# Designing a minibinder for a YtkA-like protein

The target is a YtkA-like protein from Pseudomonadota.

Target sequence: MFRLTLAALISLASPAVADRIIADANCAPTEIDLRFNCEFNLTQNGVPVEGASFTIKPDMPSMPMAHNIPPVPADITERPGAYVAVLDLQMLGDWTLTLDVSAPRRDRIVLSQIFDDAASDHLPTEHSGHSSD

Starting binder sequence: DDIDEGYPPEERRRRQRIRFREYLRRFLRKFGLPEEEVFRYLDENPRIEAKLVRNFVYLEKLHREGLITEEQMEDHMLWLLRRAVGV

Backbone model:
């Protein structure tokens, strides 16, 4: 009665379908106007994607033909799945970042990013508090 | 590429700022926004104004070249003002 265990091995051999690469971006302003340091984190099925090769192309959805920023190559970091790029933008606003991945597999990932460097965390309101005039 | 590109840097920045303030006054009037409050804030916050001027100069270029409409330029200027000044 030792031959029934083969069925269990077959059920363990069911490979997961390869999940798409998931990316996120964290961009911070620099001391240079409209220059941002961006960190990108790539994962696949919860696992960092190491050794990726990709470019980032910024575009503004509100002005789809107005900008001609060439794609920027990402640089590998020492942290697994972490990559960096410097983005020089022409203006603040709501941008998309298109990641064109060539390795480890071809993929295209579109991220939305708001680039803004407002100088204050408080905002002026109407000068007169009474607003009667 | 800028209208004032042929001037020395300091004069170019001055001309850009003047052109920006002329545009902004018309813009604020058109949309019923508080002119005196906005200009006072910019006077008190020159670094904020400098960044708005840079964005304005680029928007102006895009509009002059026919790459954006006046409405697209105005919508973006409103976005900038809301985030930078709080109108």
């Amino acid at each position: 009665m030792f031959r029934l265990t083969l069925a269990a091995l077959i059920s363990l051999a069911s490979p997961a379908v390869a999940d798409r690469i998931i990316a996120d971006a964290n961009c911070a302003p620099t001391e240079i106007d409209l220059r941002f340091n961006c960190e990108f984190n790539l994962t696949q099925n919860g696992v960092p994607v190491e050794g990726a090769s990709f470019t980032i192309k910024p575009d503004m959805p509100s002005m789809p033909m107005a900008h001609n920023i060439p794609p920027v190559p990402a640089d590998i970091t020492e942290r697994p799945g972490a990559y960096v790029a410097v983005l020089d933008l022409q203006m603040l606003g709501d941008w998309t970042l298109t990641l064109d991945v060539s390795a480890p597999r071809r993929d295209r990932i579109v991220l939305s990013q708001i680039f803004d460097d407002a100088a204050s965390d408080h905002l002026p309101t109407e000068h007169s508090g009474h607003s009667s005039d | 590429d800028d209208i004032d590109e042929g001037y020395p840097p300091e004069e170019r920045r001055r001309r850009q700022r003047i052109r920006f303030r002329e545009y902004l006054r018309r813009f604020l009037r058109k949309f019923g926004l508080p002119e005196e409050e906005v200009f006072r804030y910019l006077d008190e916050n020159p670094r904020i104004e400098a960044k708005l001027v840079r964005n304005f100069v680029y928007l102006e270029k895009l509009h002059r070249e026919g790459l954006i409409t006046e409405e697209q330029m105005e919508d973006h200027m409103l976005w900038l003002l809301r985030r930078a000044v709080g109108v």

All structures and binding effects here are model predictions, so experiments might show something different.

## Design 1

Do the binder mutations R54L, I68K and L80M help or harm binding relative to the starting sequence, our reference?

Prediction: They harm it greatly.

In the reference, binder loop residue I68 rests against target M63, binder L80 meets target L92, and binder R54 grazes target D33. The variant cannot be placed reliably on the target. A charged lysine may suit the nonpolar M63 poorly, but the three effects cannot be separated.

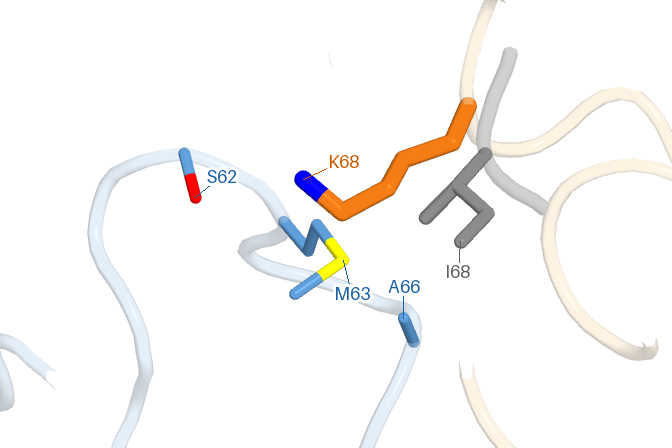
Binder mutation I68K near target S62, M63 and A66, with the old side chain gray, the new one orange and target residues blue. Throughout, dashed lines are the polar contacts of just the one model drawn; the text follows the consensus of the predictions, so the two can differ.

## Design 2

Would ordering R54M with N55Y give a better binder than the reference?

Prediction: Yes, a far better binder.

Both positions lie in binder helix 3. N55 hydrogen-bonds to the backbone of target L92, whereas Y55 lies against target L34, M91 and L92 and hydrogen-bonds to target D117. Binder M54 also makes fuller contact with target D33. The aromatic ring plausibly covers nonpolar surface that asparagine leaves open, although neither mutation is tested alone. Both carry forward into the new reference.

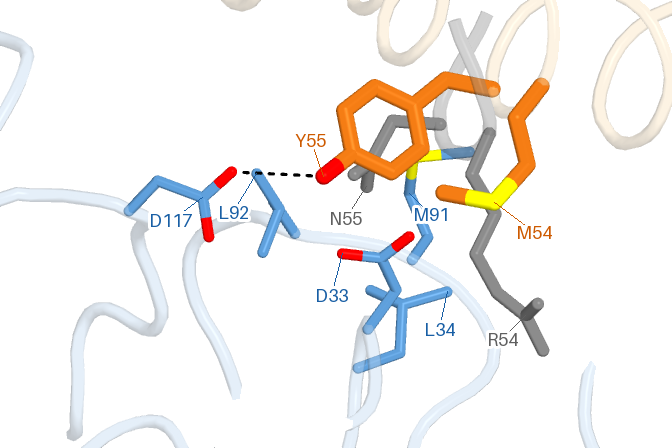
Binder mutations N55Y and R54M with target D33, L34, M91, L92 and D117.

## Design 3

Do I68R and R83E make this a weaker binder?

Prediction: Yes, a much weaker one, so the reference stands.

Binder R83, in helix 4, forms a salt bridge with target D116, and binder I68 touches target M63. No dependable bound arrangement emerges after mutation. Glutamate would probably repel the aspartate, while arginine would bring charge to a nonpolar contact. Either could be costly.

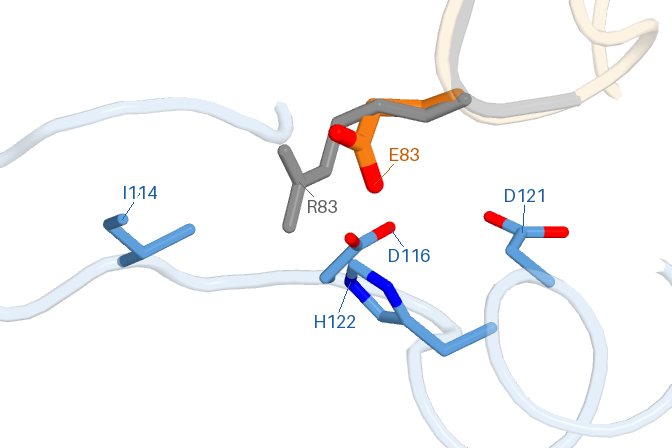
Binder mutation R83E, overlaid on the reference pose, near target I114, D116, D121 and H122.

## Design 4

Do Y55F and V85A improve affinity for the target?

Prediction: No, computed affinity drops, and neither is kept.

Binder F55 still contacts target L34, M91 and L92, but lacks the hydroxyl that bonds to target D117. Binder M54 also loses its contact with target D33. Since binder position 85 has no lasting target contact in either form, the missing hydroxyl is the likelier cause.

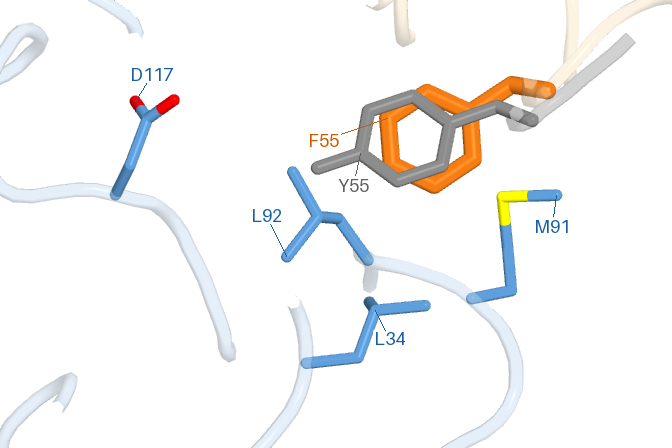
Binder mutation Y55F among target L34, M91, L92 and D117.

## Design 5

How do L59V and L80M affect the bound state?

Prediction: It is strongly destabilised, and the reference is unchanged.

Binder L59, in helix 3, spans target M63 and M91, while the shorter valine reaches only M91. Binder L80 touches target M91 in this reference, but M80 finds no steady partner. The binder shifts, and its Y55, L62 and H76 each lose an interaction. The leucines may together provide the shape that seats helices 3 and 4.

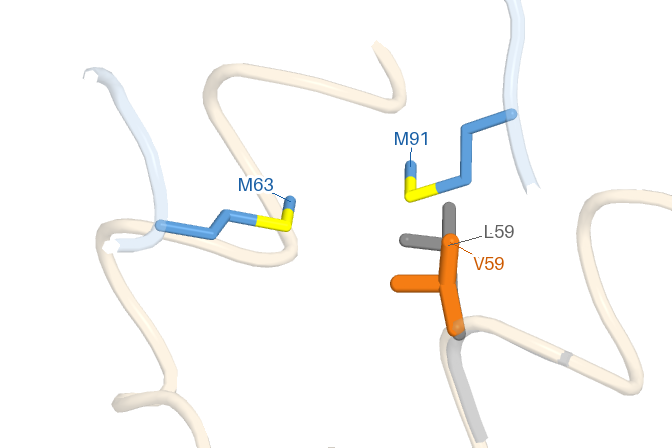
Binder mutation L59V beside target M63 and M91.

## Design 6

Do N45H, Y58T and Q72V help or harm binding?

Prediction: They help, and all three enter the reference.

In binder helix 4, Q72V trades a hydrogen bond to the backbone of target S62 for nonpolar contact with target M63. In helix 3, Y58T gives up target H67 and Q90 but keeps M91. Binder M54 gains contact with target L34, and binder position 45 stays off the interface. A better nonpolar fit may outweigh the lost hydrogen bonds, though no single mutation can take the credit.

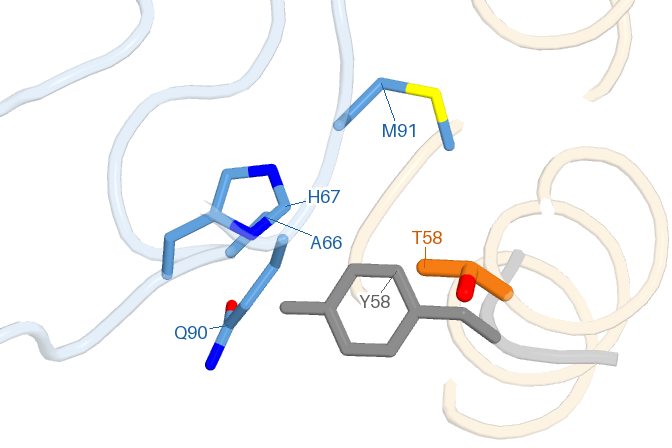
Binder mutation Y58T with target A66, H67, Q90 and M91.

## Design 7

Would a version carrying M54Q, Y55E and L62K be a better binder?

Prediction: No, a far worse binder, so it is set aside.

In the reference, binder M54 meets target D33 and L34, binder Y55 covers target L34, M91 and L92, and binder L62 touches target A66. The variant has no convincing placement. Polar and charged side chains probably match this largely nonpolar surface poorly, and glutamate may also be repelled by nearby target aspartates.

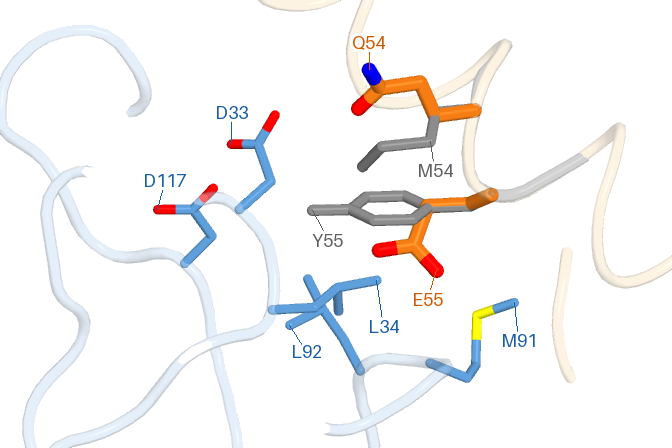
Binder mutations Y55E and M54Q, overlaid on the reference pose, near target D33, L34, M91, L92 and D117.

## Design 8

Do I48Y, T58K and V85N weaken binding?

Prediction: Yes, binding is weaker, and the reference stays.

Binder K58 keeps threonine's contact with target M91 and also reaches target L34, but the pose moves and binder M54 loses that leucine. Binder R83 gains a salt bridge to target D117. Binder position 48 loses its faint contact with target D121, and position 85 remains uninvolved. Lysine may crowd its neighbours, but the contacts give no clear explanation.

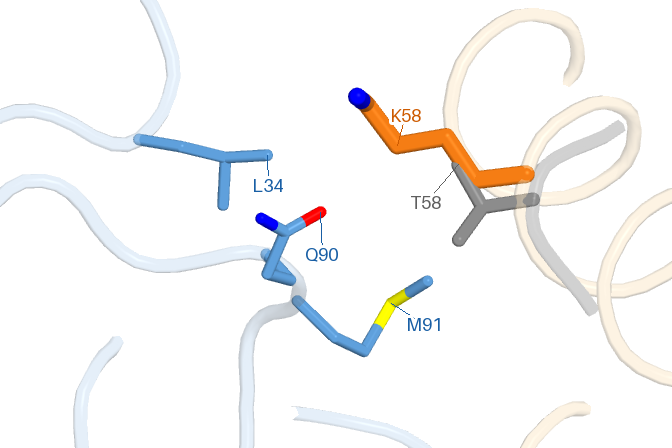
Binder mutation T58K near target L34, Q90 and M91.

## Design 9

Does affinity improve with H45N and I68Y?

Prediction: No, modelled affinity drops sharply, and both are discarded.

Binder I68 sits against target M63 in the reference, whereas the variant yields no trustworthy complex. H45N merely restores a starting loop residue that made no steady target contact, so suspicion falls on I68Y. Tyrosine may be too bulky for the space that isoleucine fills.

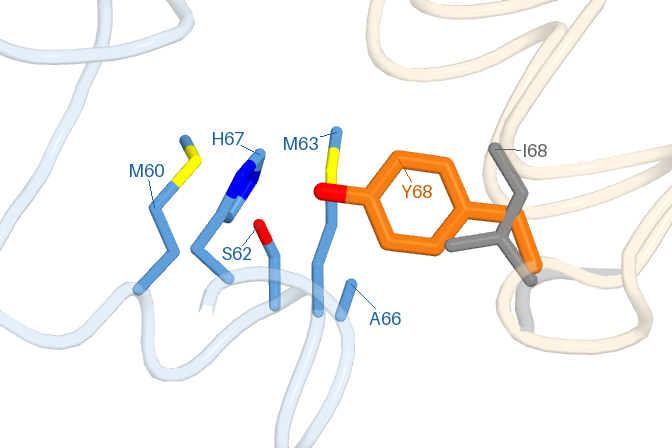
Binder mutation I68Y, overlaid on the reference pose, near target M60, S62, M63, A66 and H67.

## Design 10

What is the impact of K51Y and L62K on the bound state?

Prediction: It is greatly destabilised, so neither carries forward.

Binder K51, in helix 3, forms salt bridges with target D33 and D117 and a hydrogen bond with target H122. Binder L62 leans on target A66. The variant's position on the target is uncertain. It plausibly suffers from losing charge where the target is acidic and gaining it where the target is nonpolar.

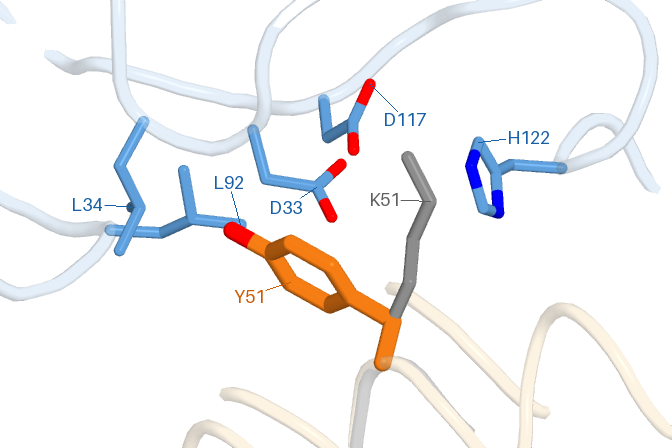
Binder mutation K51Y, overlaid on the reference pose, near target D33, D117 and H122.

## Design 11

Are Y41H, L62Y and L80N helpful or harmful to binding?

Prediction: They are harmful, and the reference holds.

Binder Y62 keeps target A66, adds target M63 and hydrogen-bonds to target H67. However, the binder shifts: its L59 and V72 leave target M63, and its Y55 leaves target M91. Binder N80 only brushes target L92, where leucine contacted M91, and binder H41 loses a marginal contact with target H130. The new interactions seem to come at the expense of the existing nonpolar fit.

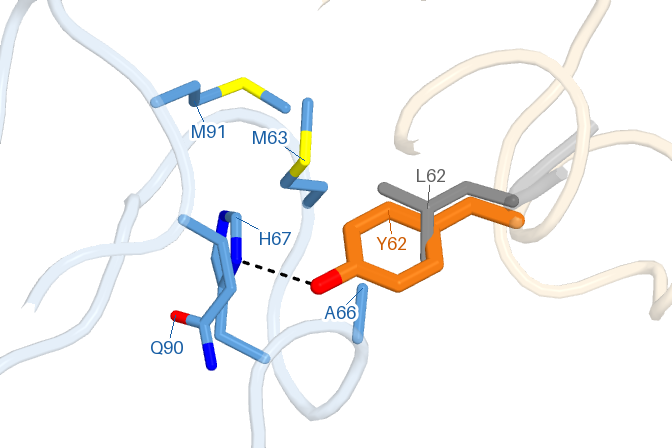
Binder mutation L62Y with target M63, A66, H67, Q90 and M91.

## Design 12

Would ordering I18E with Y55Q give a better binder?

Prediction: No, a worse binder, so the reference remains.

Binder Q55 retains target M91 and L92 and hydrogen-bonds to the L92 backbone, but loses tyrosine's contact with target L34. Glutamine probably covers this patch less well than a ring does. Binder position 18, in helix 1, has no steady target contact, although an effect on the fold is possible.

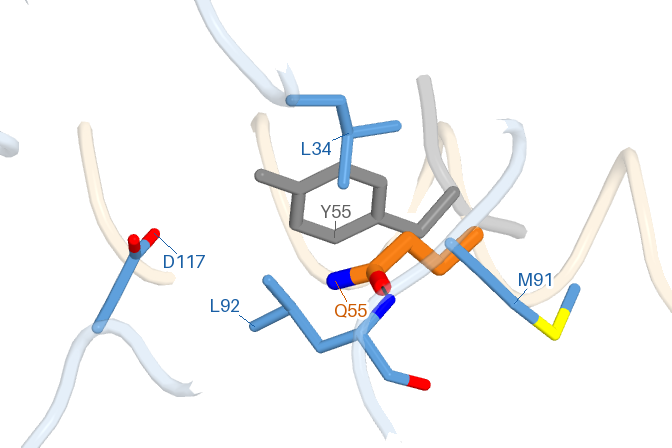
Binder mutation Y55Q among target L34, M91, L92 and D117.

## Design 13

Is the binder weaker with I68V, H76R and V87E?

Prediction: Yes, far weaker, and none is retained.

Binder H76, in helix 4, nestles against target M63 and M91 and hydrogen-bonds to the backbone of target L92. Binder I68 also meets target M63, while binder V87 has no regular partner. No reliable complex is found for the variant. A long, charged arginine may not fit histidine's place, and valine may fall short of the methionine.

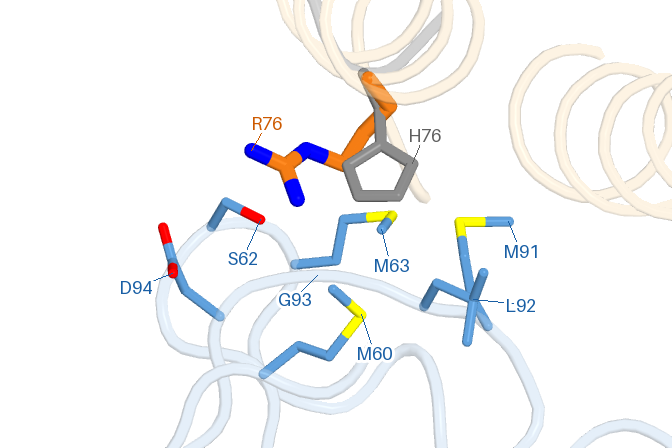
Binder mutation H76R near target M63, M91, L92 and their neighbours.

## Design 14

Do L67I and V72T raise affinity?

Prediction: No, expected affinity drops, and the reference is kept.

Binder loop position 67 touches target A66 before and after, and binder position 72 likewise keeps target M63, so the contacts do not explain the loss. One possibility is that threonine, though shaped like valine, puts a poorly satisfied hydroxyl beside the methionine.

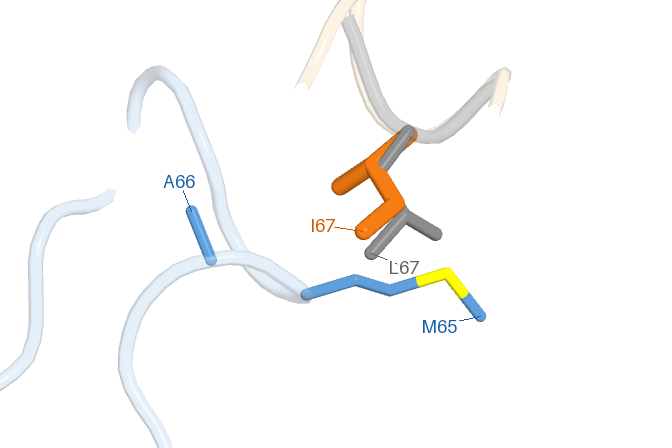
Binder mutation L67I beside target M65 and A66.

## Design 15

How does the bound state respond to I48T and Y55Q?

Prediction: It is destabilised, and both mutations are dropped.

This time binder Q55 keeps target L34, M91 and L92 and again bonds to the L92 backbone. Binder T48 loses isoleucine's light touch on target D121, while binder K51 gains closer contact with target D33. Together with Design 12, this suggests that reaching the same residues is no substitute for tyrosine's broad, flat surface.

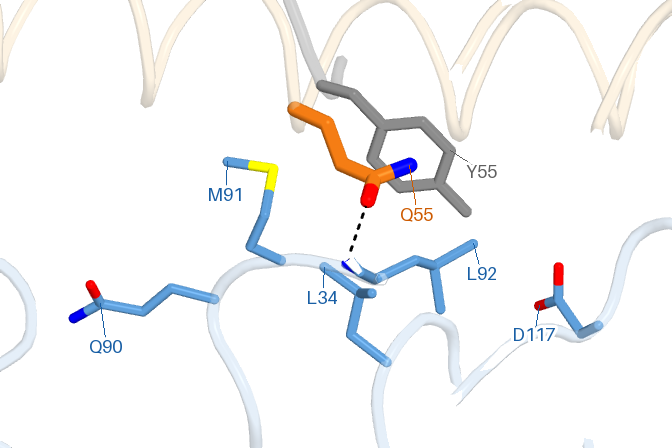
Binder mutation Y55Q with target L34, Q90, M91, L92 and D117.

## Design 16

Do Y41F and M54R help or harm binding?

Prediction: They help, and this design becomes the reference.

Binder M54 contacts target D33 and L34, whereas the restored arginine forms a salt bridge with D33. Binder K51 exchanges its salt bridge to target D117 for a backbone hydrogen bond, and binder R47 gains target D121. In helix 2, binder F41 loses a glancing contact with target H130.

Charge pairing is a plausible source of the gain. R54 only grazed target D33 in the starting binder, so its value seems to depend on its surroundings.

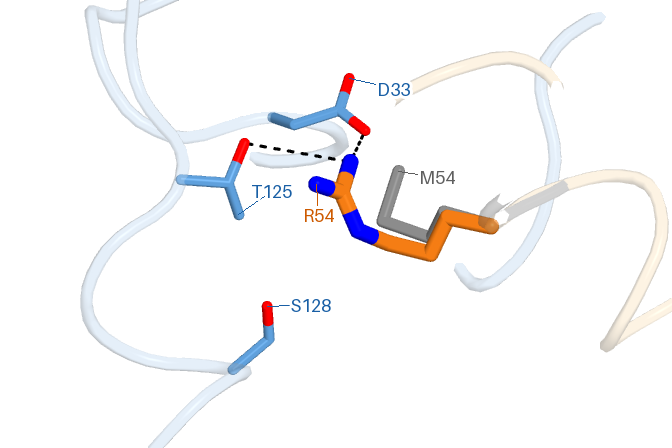
Binder mutation M54R, with the old binder overlaid on the new pose, near target D33, T125 and S128.

## Design 17

Would E5N, R12Y and Y55F make a better binder?

Prediction: No, a worse one, leaving the reference in place.

Binder Y55 now hydrogen-bonds to target D33. Phenylalanine loses that residue while keeping target L34, M91 and L92. Binder I48 parts from target D121, although binder K51 regains its salt bridge with target D117. Binder positions 5 and 12 stay off the interface, which again points to the hydroxyl, as in Design 4.

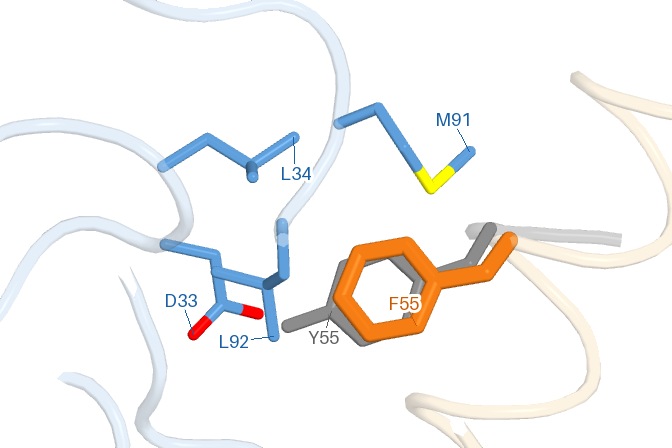
Binder mutation Y55F among target D33, L34, M91 and L92.

## Design 18

Do R12N, K51N and R54E make binding weaker?

Prediction: Yes, much weaker, so none is adopted.

In the reference, binder K51 touches target D33 and bonds to the backbone of target D117 and S120, while binder R54 pairs with D33. Binder R12 has no steady partner. The variant cannot be positioned with confidence, probably because it removes positive charge and adds negative charge opposite an acidic patch.

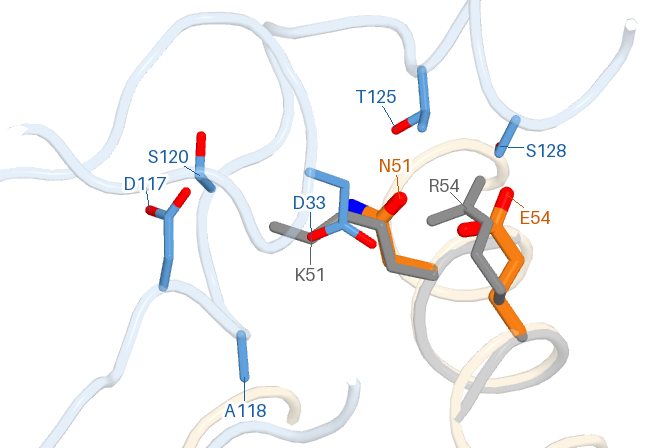
Binder mutations K51N and R54E, overlaid on the reference pose, near target D33, D117 and S120.

## What this target wants from a binder

Design 16 is the best overall and is predicted to bind far better than the start. It carries Y41F, N45H, N55Y, Y58T and Q72V.

Final binder sequence: DDIDEGYPPEERRRRQRIRFREYLRRFLRKFGLPEEEVFRFLDEHPRIEAKLVRYFVTLEKLHREGLITEEVMEDHMLWLLRRAVGV

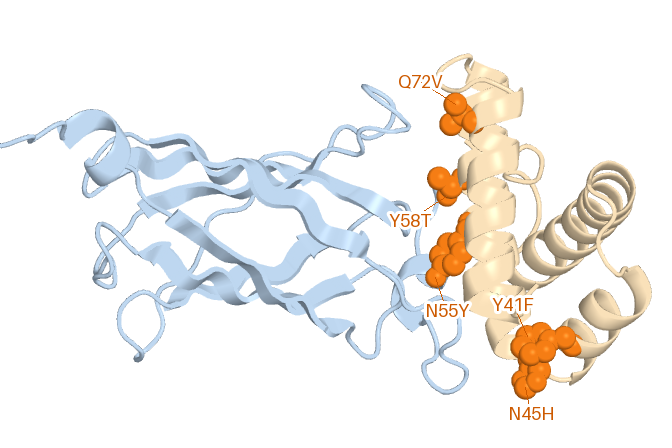
The whole final complex, with the target pale blue, the binder pale orange and side chains that differ from the start as orange spheres.

The predictions favor an interface carried by binder helices 3 and 4 and the loop between them. Because mutations come in groups, preferences at single positions are inferences.

The best-supported choice is tyrosine at binder position 55, with a ring to cover target L34, M91 and L92 and a hydroxyl that can reach an aspartate. Around target M63, A66, M91 and L92, the predictions favor aliphatic binder residues L59, L62, L67, I68, V72 and L80, alongside a compact T58 and the backbone-bonding H76. Binder W79 also covers target L92 and G93, but is never varied.

Beside the target's acidic loops, they favor positive charge: binder K51 and R54 near target D33 and D117, and binder R83 opposite target D116.

They disfavor acidic residues at binder positions 54, 55 and 83, and lysine or arginine at 58, 62, 68 and 76. They also argue against resizing binder L59 or I68, and against gaining a hydrogen bond at the cost of nonpolar fit.